# Shaping an antibody Fv against a ComFB family protein

A site that mixes charged and nonpolar side chains poses a twofold problem: a binder must cover the greasy surface while finding partners for the polar groups it shields from water. The target here, a bacterial late competence development protein of the ComFB family, presents such a site on its helices and an adjoining loop. Every structure is a model, and each gain, loss or preservation of binding is computed rather than measured.

Target sequence: MLIKNCMEDLVFNCIVDVLSKYPEFCSCDKCRADVAALALNNLPPKYIATYEGEVYAKIPTLQQQFGTDILCAVVKAMEIVQKSPRHN

Starting Fv: VH: EVKLVESGPELKKPGETVKISCKASGFTSTYARMNWVKQAPGKGLKWMGWIRTNTGKPTYADDFKGRFAFSLETSASTAYLQINNLKNEDTATYFCARLEIHNLPTMYWGQGTTLTVSS VL: DIVMTQAPATLSVTPGDRVSLSCRASQSISHYLYWYQQKSHESPRLLLKYAALPVSGIPSRFSGSGSGSDFTLTINSVEPEDVGMYYCQNMNSPPYTFGGGTKLEIK

Backbone model:
Amino acid sequence: MLIKNCMEDLVFNCIVDVLSKYPEFCSCDKCRADVAALALNNLPPKYIATYEGEVYAKIPTLQQQFGTDILCAVVKAMEIVQKSPRHN
Amino acid sequence: EVKLVESGPELKKPGETVKISCKASGFTSTYARMNWVKQAPGKGLKWMGWIRTNTGKPTYADDFKGRFAFSLETSASTAYLQINNLKNEDTATYFCARLEIHNLPTMYWGQGTTLTVSS
Amino acid sequence: DIVMTQAPATLSVTPGDRVSLSCRASQSISHYLYWYQQKSHESPRLLLKYAALPVSGIPSRFSGSGSGSDFTLTINSVEPEDVGMYYCQNMNSPPYTFGGGTKLEIK
Repeated sequence: MLIKNCMEDLVFNCIVDVLSKYPEFCSCDKCRADVAALALNNLPPKYIATYEGEVYAKIPTLQQQFGTDILCAVVKAMEIVQKSPRHN
Repeated sequence: EVKLVESGPELKKPGETVKISCKASGFTSTYARMNWVKQAPGKGLKWMGWIRTNTGKPTYADDFKGRFAFSLETSASTAYLQINNLKNEDTATYFCARLEIHNLPTMYWGQGTTLTVSS
Repeated sequence: DIVMTQAPATLSVTPGDRVSLSCRASQSISHYLYWYQQKSHESPRLLLKYAALPVSGIPSRFSGSGSGSDFTLTINSVEPEDVGMYYCQNMNSPPYTFGGGTKLEIK
């Protein structure tokens, strides 16, 4: 049995999607990690206990419930990272 | 505070060229997409494409490839829509709409420019 | 190109009614949908972005729901000033196509 924060996958998928739409944002590994950390720290965690074969049922429900909140957190994080990138 | 002001109404004949301007003021970011939208009399909104304010790179919808050109002033504060070889079906109101990328992308609209093309 | 289909084409209501306007995308656009109000002889006014997020200054009677391919704009108590055209717009990927619009009018 593993414990997983379902928001991690949702945030990572959202980052990829937003970067595909707004290439103006930096997409390097360092910037993506900074965005993910900021976004996750500003979202309520949604931990589940995982058993083989059960993970799929949670992701669509959480995306429907929190999709806009996740997008908002990711875009705000990207704005912060863009202003003070940890590379040039 | 933020504002988009388009150039005034145009009356043209078929075959002529028109250049519509859209001046942006109050925006603090260079990361935007200036969209152009056509609305023929009594009809709905039709997306024509955009120009990226940070690169000047245009993207056109299929129906607007050819006679239509998007451009920017050097400062990127003014966007232009040029329509060459005007046709009667170009009679419409043309809106500029600025998609600001920051702070959850938000669309701001100019007041529209009415173009009448008649022989 | 993603086709945006709005229904009904015209909606005649009495002030105070709760009304719902439909917008359907030909393929999934996730939450990337914008709603606009356009009054006669005016430019469009952005009401909601990302299907459900109101912009500053929009009356609380306007709300949005849906994701994927089926979206709804709800006006929970129509006021006379709400008369006009309502458009949805795909914001997922270009072309950023609009729906055909729903005309809201008072009986």

Numbering is sequential along each chain, not by an antibody scheme. Each trial modifies the parent, meaning the best design so far.

## 1. Heavy-chain R52I and H102K

Heavy-chain R52 grazes target P23 and E24, while H102 rests against target E79. Put simply, R52I with H102K is predicted to make the binder stick less tightly. No reliable pose emerges, so neither substitution can be singled out, and the parent stays.

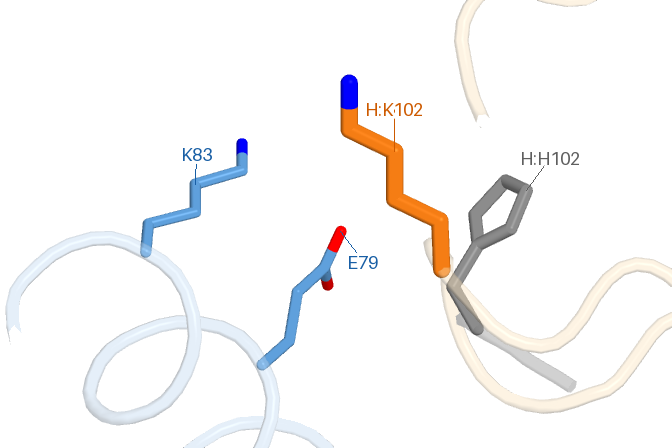
Heavy-chain H102K near target E79 and K83, with the old side chain gray, the new one orange and target residues blue. The close-ups each come from a single predicted structure, whose polar contacts are dashed; the text counts only contacts that most of the models share.

## 2. Light-chain Y32V

Light-chain Y32 hydrogen-bonds to target D17 and packs against D17, K21 and L71. The Y32V variant is expected to lose affinity and is set aside. Its placement is uncertain, but valine has neither tyrosine's hydroxyl nor its broad ring, and presumably cannot serve polar and nonpolar neighbours at once.

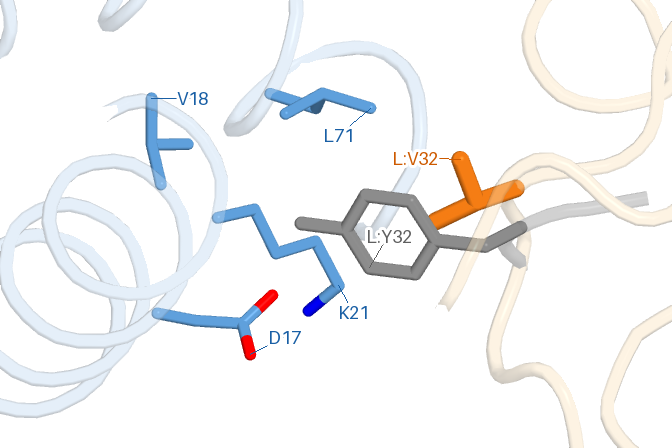
Light-chain Y32V with target D17, V18, K21 and L71.

## 3. Light-chain H31S and L53F

Light-chain H31 brushes target Q63, Q64, G67 and T68, and L53 just reaches T68. As a result of H31S and L53F, predicted affinity increases, and this variant becomes the parent.

Light-chain S31 hydrogen-bonds to and packs against target T68, while F53 lies against target K76. Heavy-chain contacts also shift, with L104 replacing H102 and N103 at target E79. A compact hydroxyl plausibly suits the threonine, although either substitution could account for the gain.

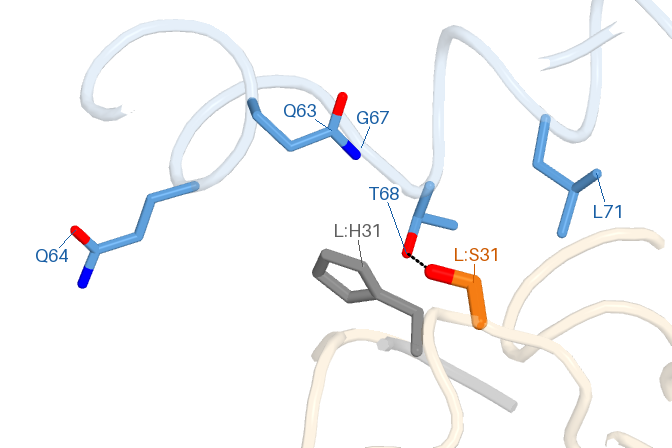
Light-chain H31S with target Q63, Q64, G67, T68 and L71.

## 4. Heavy-chain Y31T and I101K, light-chain Y50F

Heavy-chain Y31 packs against target E24, and I101 against target Y22, E24 and F25. Light-chain Y50 covers target L71 and V75. The computed verdict on Y31T, I101K and Y50F is essentially no change in binding, so the parent stays.

Heavy-chain T31 and light-chain F50 preserve their predecessors' contacts. Heavy-chain K101 gives up target Y22 but hydrogen-bonds to the E24 backbone. These positions appear tolerant, though opposing effects could cancel.

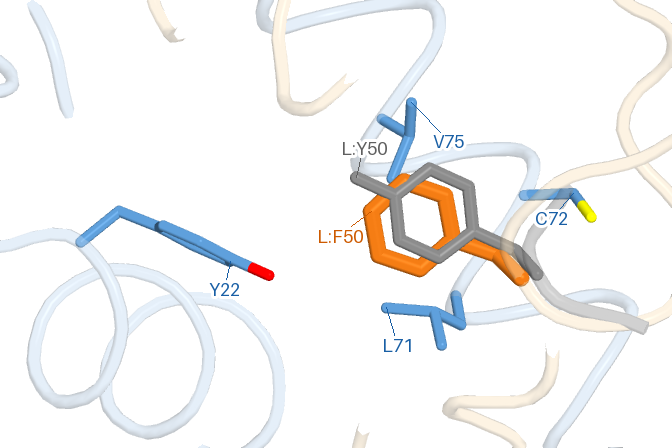
Light-chain Y50F with target Y22, L71, C72 and V75.

## 5. Heavy-chain R33F and R52V, light-chain Y32H

Heavy-chain R33 and R52 both form salt bridges with target E24, and R33 also hydrogen-bonds to the target K21 backbone. Light-chain Y32 bonds to target D17. With R33F, R52V and Y32H, predicted affinity sinks far below the parent's, and the variant is dropped. No dependable pose results, but removing both of the glutamate's positive partners while shortening the aromatic beside D17 is a plausible cause.

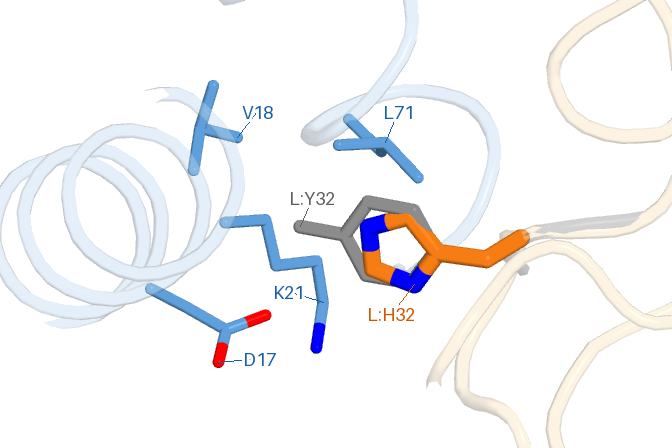
Light-chain Y32H overlaid on the parent's pose, with target D17, V18, K21 and L71.

## 6. Light-chain Y32R, Y50K and F53Y

Light-chain Y32 spans target D17, K21 and L71, Y50 covers target L71 and V75, and F53 meets target K76. According to the prediction, Y32R, Y50K and F53Y leave the binder holding far less tightly, so the parent stays. The new contacts are unresolved. Positive charges may be poor replacements for rings over a nonpolar patch flanked by lysines.

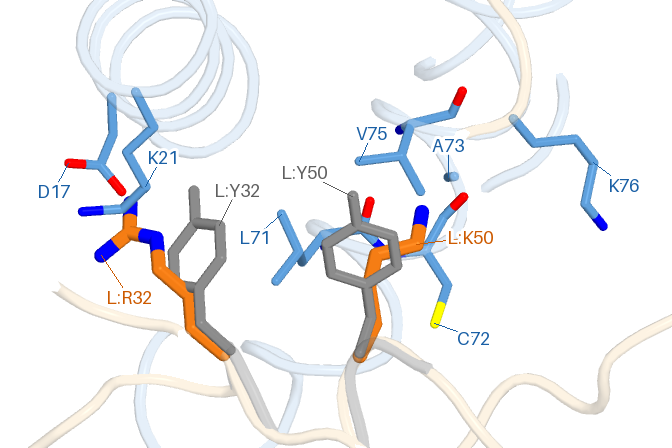
Light-chain Y32R and Y50K overlaid on the parent's pose, with target D17, K21, L71, V75 and K76.

## 7. Light-chain Y32I, Y50W and N92V

Light-chain Y32 and Y50 share target L71, with Y32 also bonding to D17, while N92 hydrogen-bonds to target K21. In short, Y32I, Y50W and N92V make the modelled binder stick far less tightly, and none is kept. The complex cannot be placed reliably. Isoleucine and valine side chains cannot hydrogen-bond, which may matter beside these charged residues.

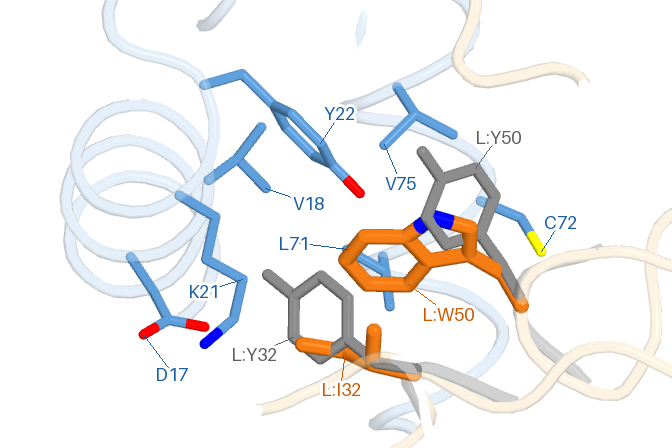
Light-chain Y50W and Y32I overlaid on the parent's pose, with target D17, K21, Y22, L71 and V75.

## 8. Heavy-chain I101F and H102S, light-chain S31L

Heavy-chain I101 lies against target Y22, E24 and F25, and H102 skims target Q82. Light-chain S31 bonds to target T68. The variant carrying I101F, H102S and S31L is expected to lose much affinity and is discarded. Without a trustworthy pose the cause is open, although leucine necessarily forfeits the serine's side-chain hydrogen bond.

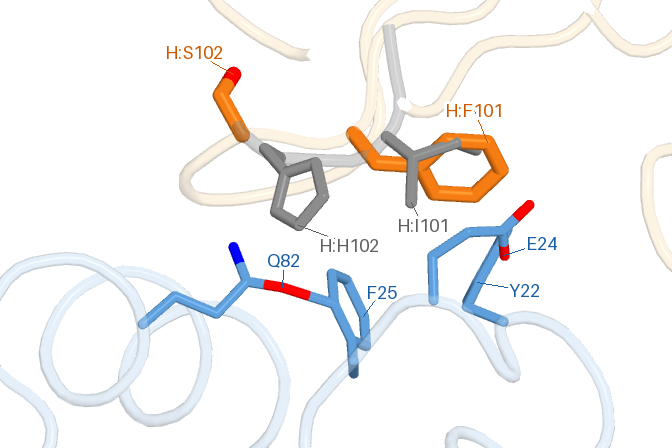
Heavy-chain I101F and H102S overlaid on the parent's pose, with target Y22, E24, F25 and Q82.

## 9. Heavy-chain Y31L, light-chain Y32S and Y50W

Heavy-chain Y31 touches target E24, light-chain Y32 bridges target D17, K21 and L71, and light-chain Y50 covers target L71 and V75. Following Y31L, Y32S and Y50W, computed affinity decreases sharply, and the parent stays. The pose is again uncertain. Serine retains a hydroxyl but probably lacks the reach to use it as tyrosine does, and the other substitutions may contribute.

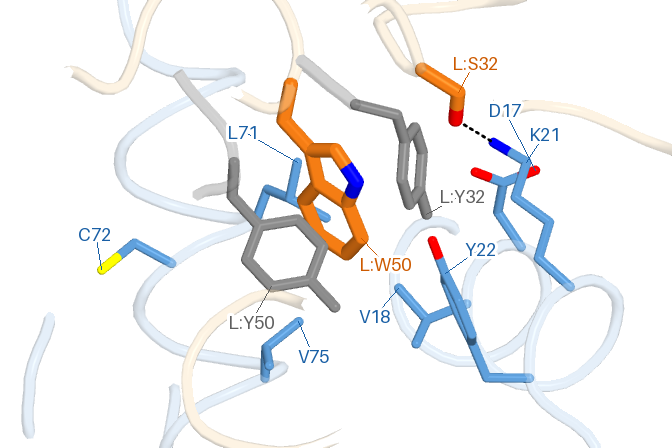
Light-chain Y50W and Y32S with target D17, K21, Y22, L71 and V75.

## 10. Heavy-chain P105M

Heavy-chain P105, in CDR-H3, packs against target Y22 and F25. P105M gives a better binder in the prediction and is carried forward.

Methionine retains both aromatic contacts and adds target V75. Nearby, heavy-chain H102 gains a hydrogen bond to the target E24 backbone and packs against F25, while heavy-chain R33 meets target Y22. The long, flexible side chain probably fills this hydrophobic cluster more completely, and removing proline may let the loop settle.

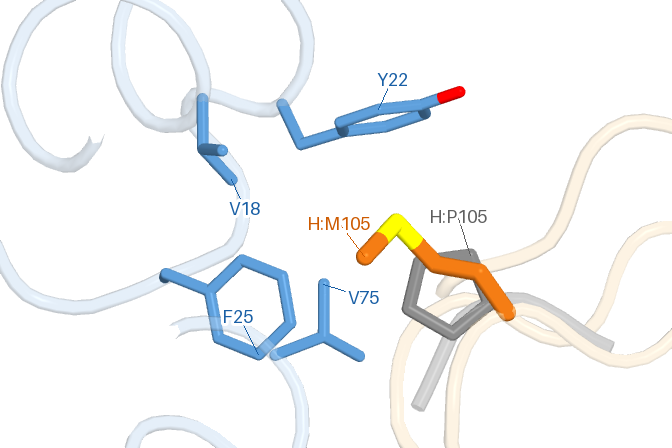
Heavy-chain P105M with target V18, Y22, F25 and V75.

## 11. Light-chain S31R and Y32L

Light-chain S31 hydrogen-bonds to target T68, and Y32 engages target D17, K21 and L71. With S31R and Y32L, modelled affinity falls far below the parent's, and both are dropped.

Light-chain R31 bonds to target T68 and the backbones of Q63 and Q64, but L32 retains only L71. The backbone hydrogen bond from light-chain N92 to target K21 also disappears. The added bonds seem unable to compensate for releasing D17 and K21.

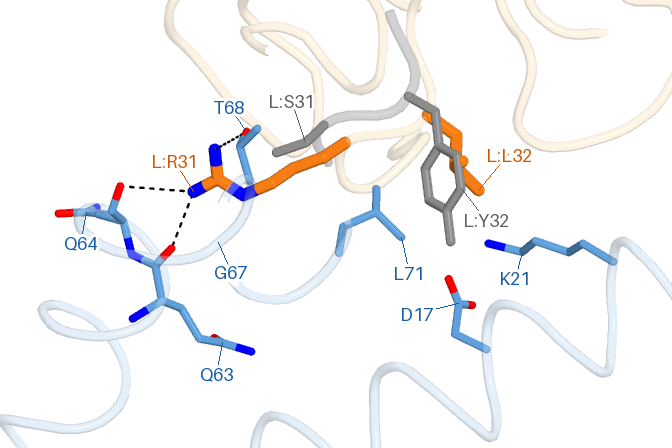
Light-chain S31R and Y32L with target D17, K21, Q63, Q64, T68 and L71.

## 12. Heavy-chain L99P, light-chain Y32K

Heavy-chain L99 only grazes target Y22, whereas light-chain Y32 engages target D17, K21 and L71. L99P and Y32K probably leave the binder much weaker by the computed estimate, so the parent stays. No clear pose is available. Lysine could in principle pair with D17, but it lacks the ring and may repel K21, while proline may distort CDR-H3.

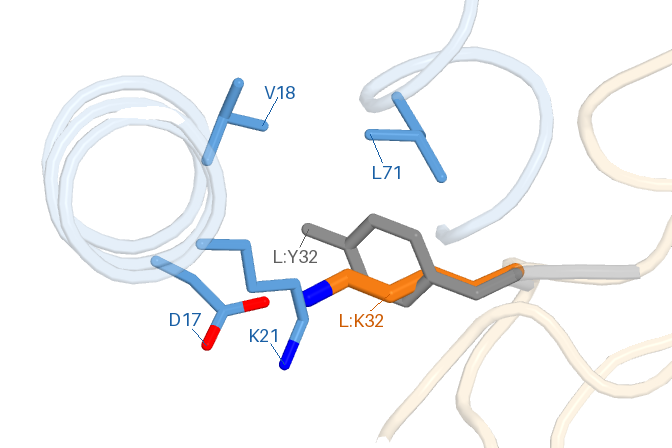
Light-chain Y32K overlaid on the parent's pose, with target D17, V18, K21 and L71.

## 13. Heavy-chain L104G, light-chain A51V and F53L

Heavy-chain L104 packs against target V75 and E79. Light-chain A51 brushes target T68, and F53 touches target C72 and K76. Put simply, L104G, A51V and F53L are predicted to make the binder stick more tightly, and this variant becomes the parent.

Heavy-chain G104 scarcely reaches target E79. Light-chain V51 packs against target T68, L53 retains target K76, and Y50 gains a hydrogen bond to target Y22. Trimming bulk may allow a closer fit, but the individual contributions are not separated.

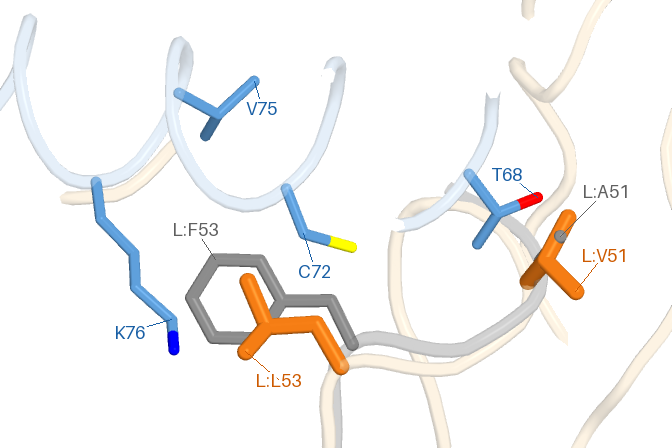
Light-chain F53L and A51V with target T68, C72, V75 and K76.

## 14. Light-chain S31L

Light-chain S31 packs against and hydrogen-bonds to target T68. The S31L variant is expected to lose affinity and is not retained.

Leucine lies against target G67 and L71 instead. Light-chain V51 loses target T68, light-chain Y50 loses its bond to target Y22, and heavy-chain M105 leaves target V75. This isolated substitution suggests that a small hydroxyl helps seat the wider interface.

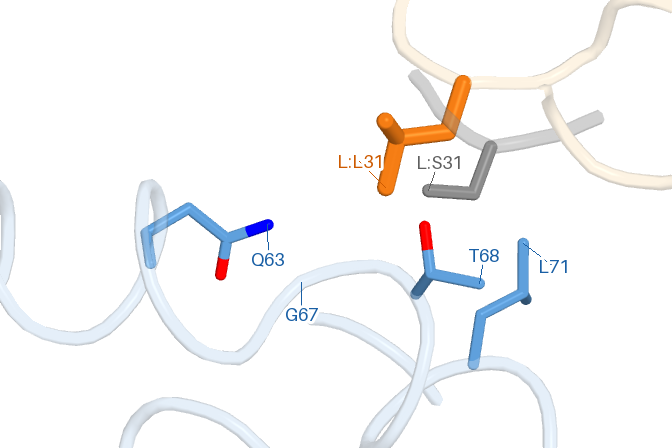
Light-chain S31L with target Q63, G67, T68 and L71.

## 15. Heavy-chain N54R and H102R

Heavy-chain N54 skims target E24, while H102 bonds to the E24 backbone and packs against target F25. After N54R and H102R, predicted affinity holds roughly steady, so the parent stays.

Heavy-chain R54 finds no lasting partner. R102 reproduces the histidine's contacts and adds target Q82, while M105 loses target V75. Extra positive charge seems to offer little when it forms no new salt bridge.

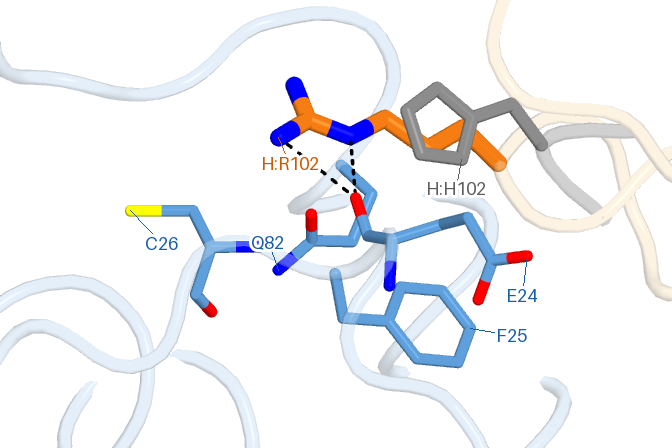
Heavy-chain H102R with target E24, F25, C26 and Q82.

## 16. Heavy-chain R33F and N54Q, light-chain S31F

Heavy-chain R33 pairs with target E24 and bonds to the K21 backbone, N54 brushes E24, and light-chain S31 bonds to target T68. For R33F, N54Q and S31F, the prediction is a much worse binder, and the parent stays.

Heavy-chain F33 packs against target Y22 and E24, Q54 makes no stable contact, and light-chain F31 covers target Q63, G67 and T68. Trading a salt bridge and hydrogen bonds for nonpolar contact probably explains the loss.

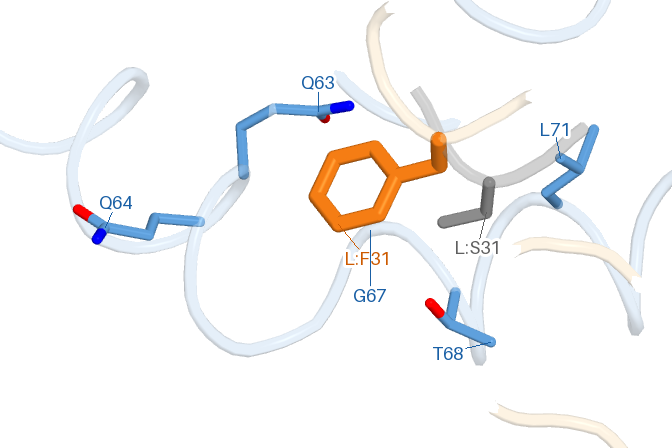
Light-chain S31F with target Q63, Q64, G67, T68 and L71.

## What the target asks of a binder

The best design comes from trial 13, with a confidently modelled interface and predicted binding far better than at the start. It carries heavy-chain L104G and P105M and light-chain H31S and A51V, with light-chain position 53 restored to leucine.

Final Fv: VH: EVKLVESGPELKKPGETVKISCKASGFTSTYARMNWVKQAPGKGLKWMGWIRTNTGKPTYADDFKGRFAFSLETSASTAYLQINNLKNEDTATYFCARLEIHNGMTMYWGQGTTLTVSS VL: DIVMTQAPATLSVTPGDRVSLSCRASQSISSYLYWYQQKSHESPRLLLKYVALPVSGIPSRFSGSGSGSDFTLTINSVEPEDVGMYYCQNMNSPPYTFGGGTKLEIK

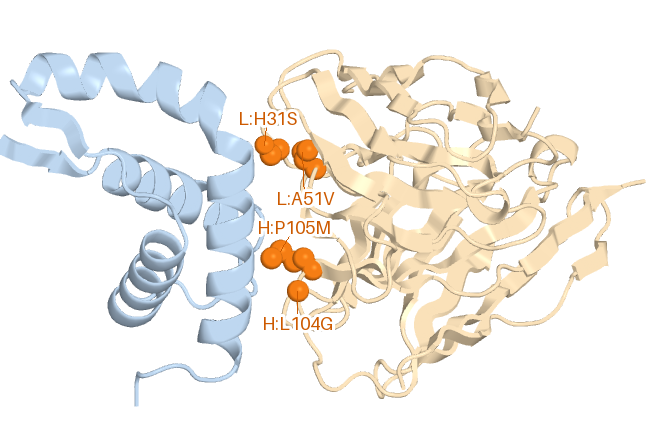
The final complex, with the target pale blue, the binder pale orange and side chains differing from the start as orange spheres.

The predictions favor tyrosine at light-chain 32, bonding to target D17 while covering K21 and L71. Every variant replacing it fares worse, although only valine is tested alone. They also favor a small hydroxyl at light-chain 31 for target T68, and a flexible hydrophobe at heavy-chain 105 for target Y22, F25 and V75. With less direct evidence, they support an aromatic of tyrosine's size at light-chain 50, over target L71 and V75, and arginines at heavy-chain 33 and 52, paired with target E24.

Heavy-chain 31, 54, 101 and 102 appear to accept some substitutions. The changes to avoid, on these predictions, are removing light-chain Y32, putting bulk at light-chain 31, and exchanging the charged partners of target E24 for nonpolar side chains.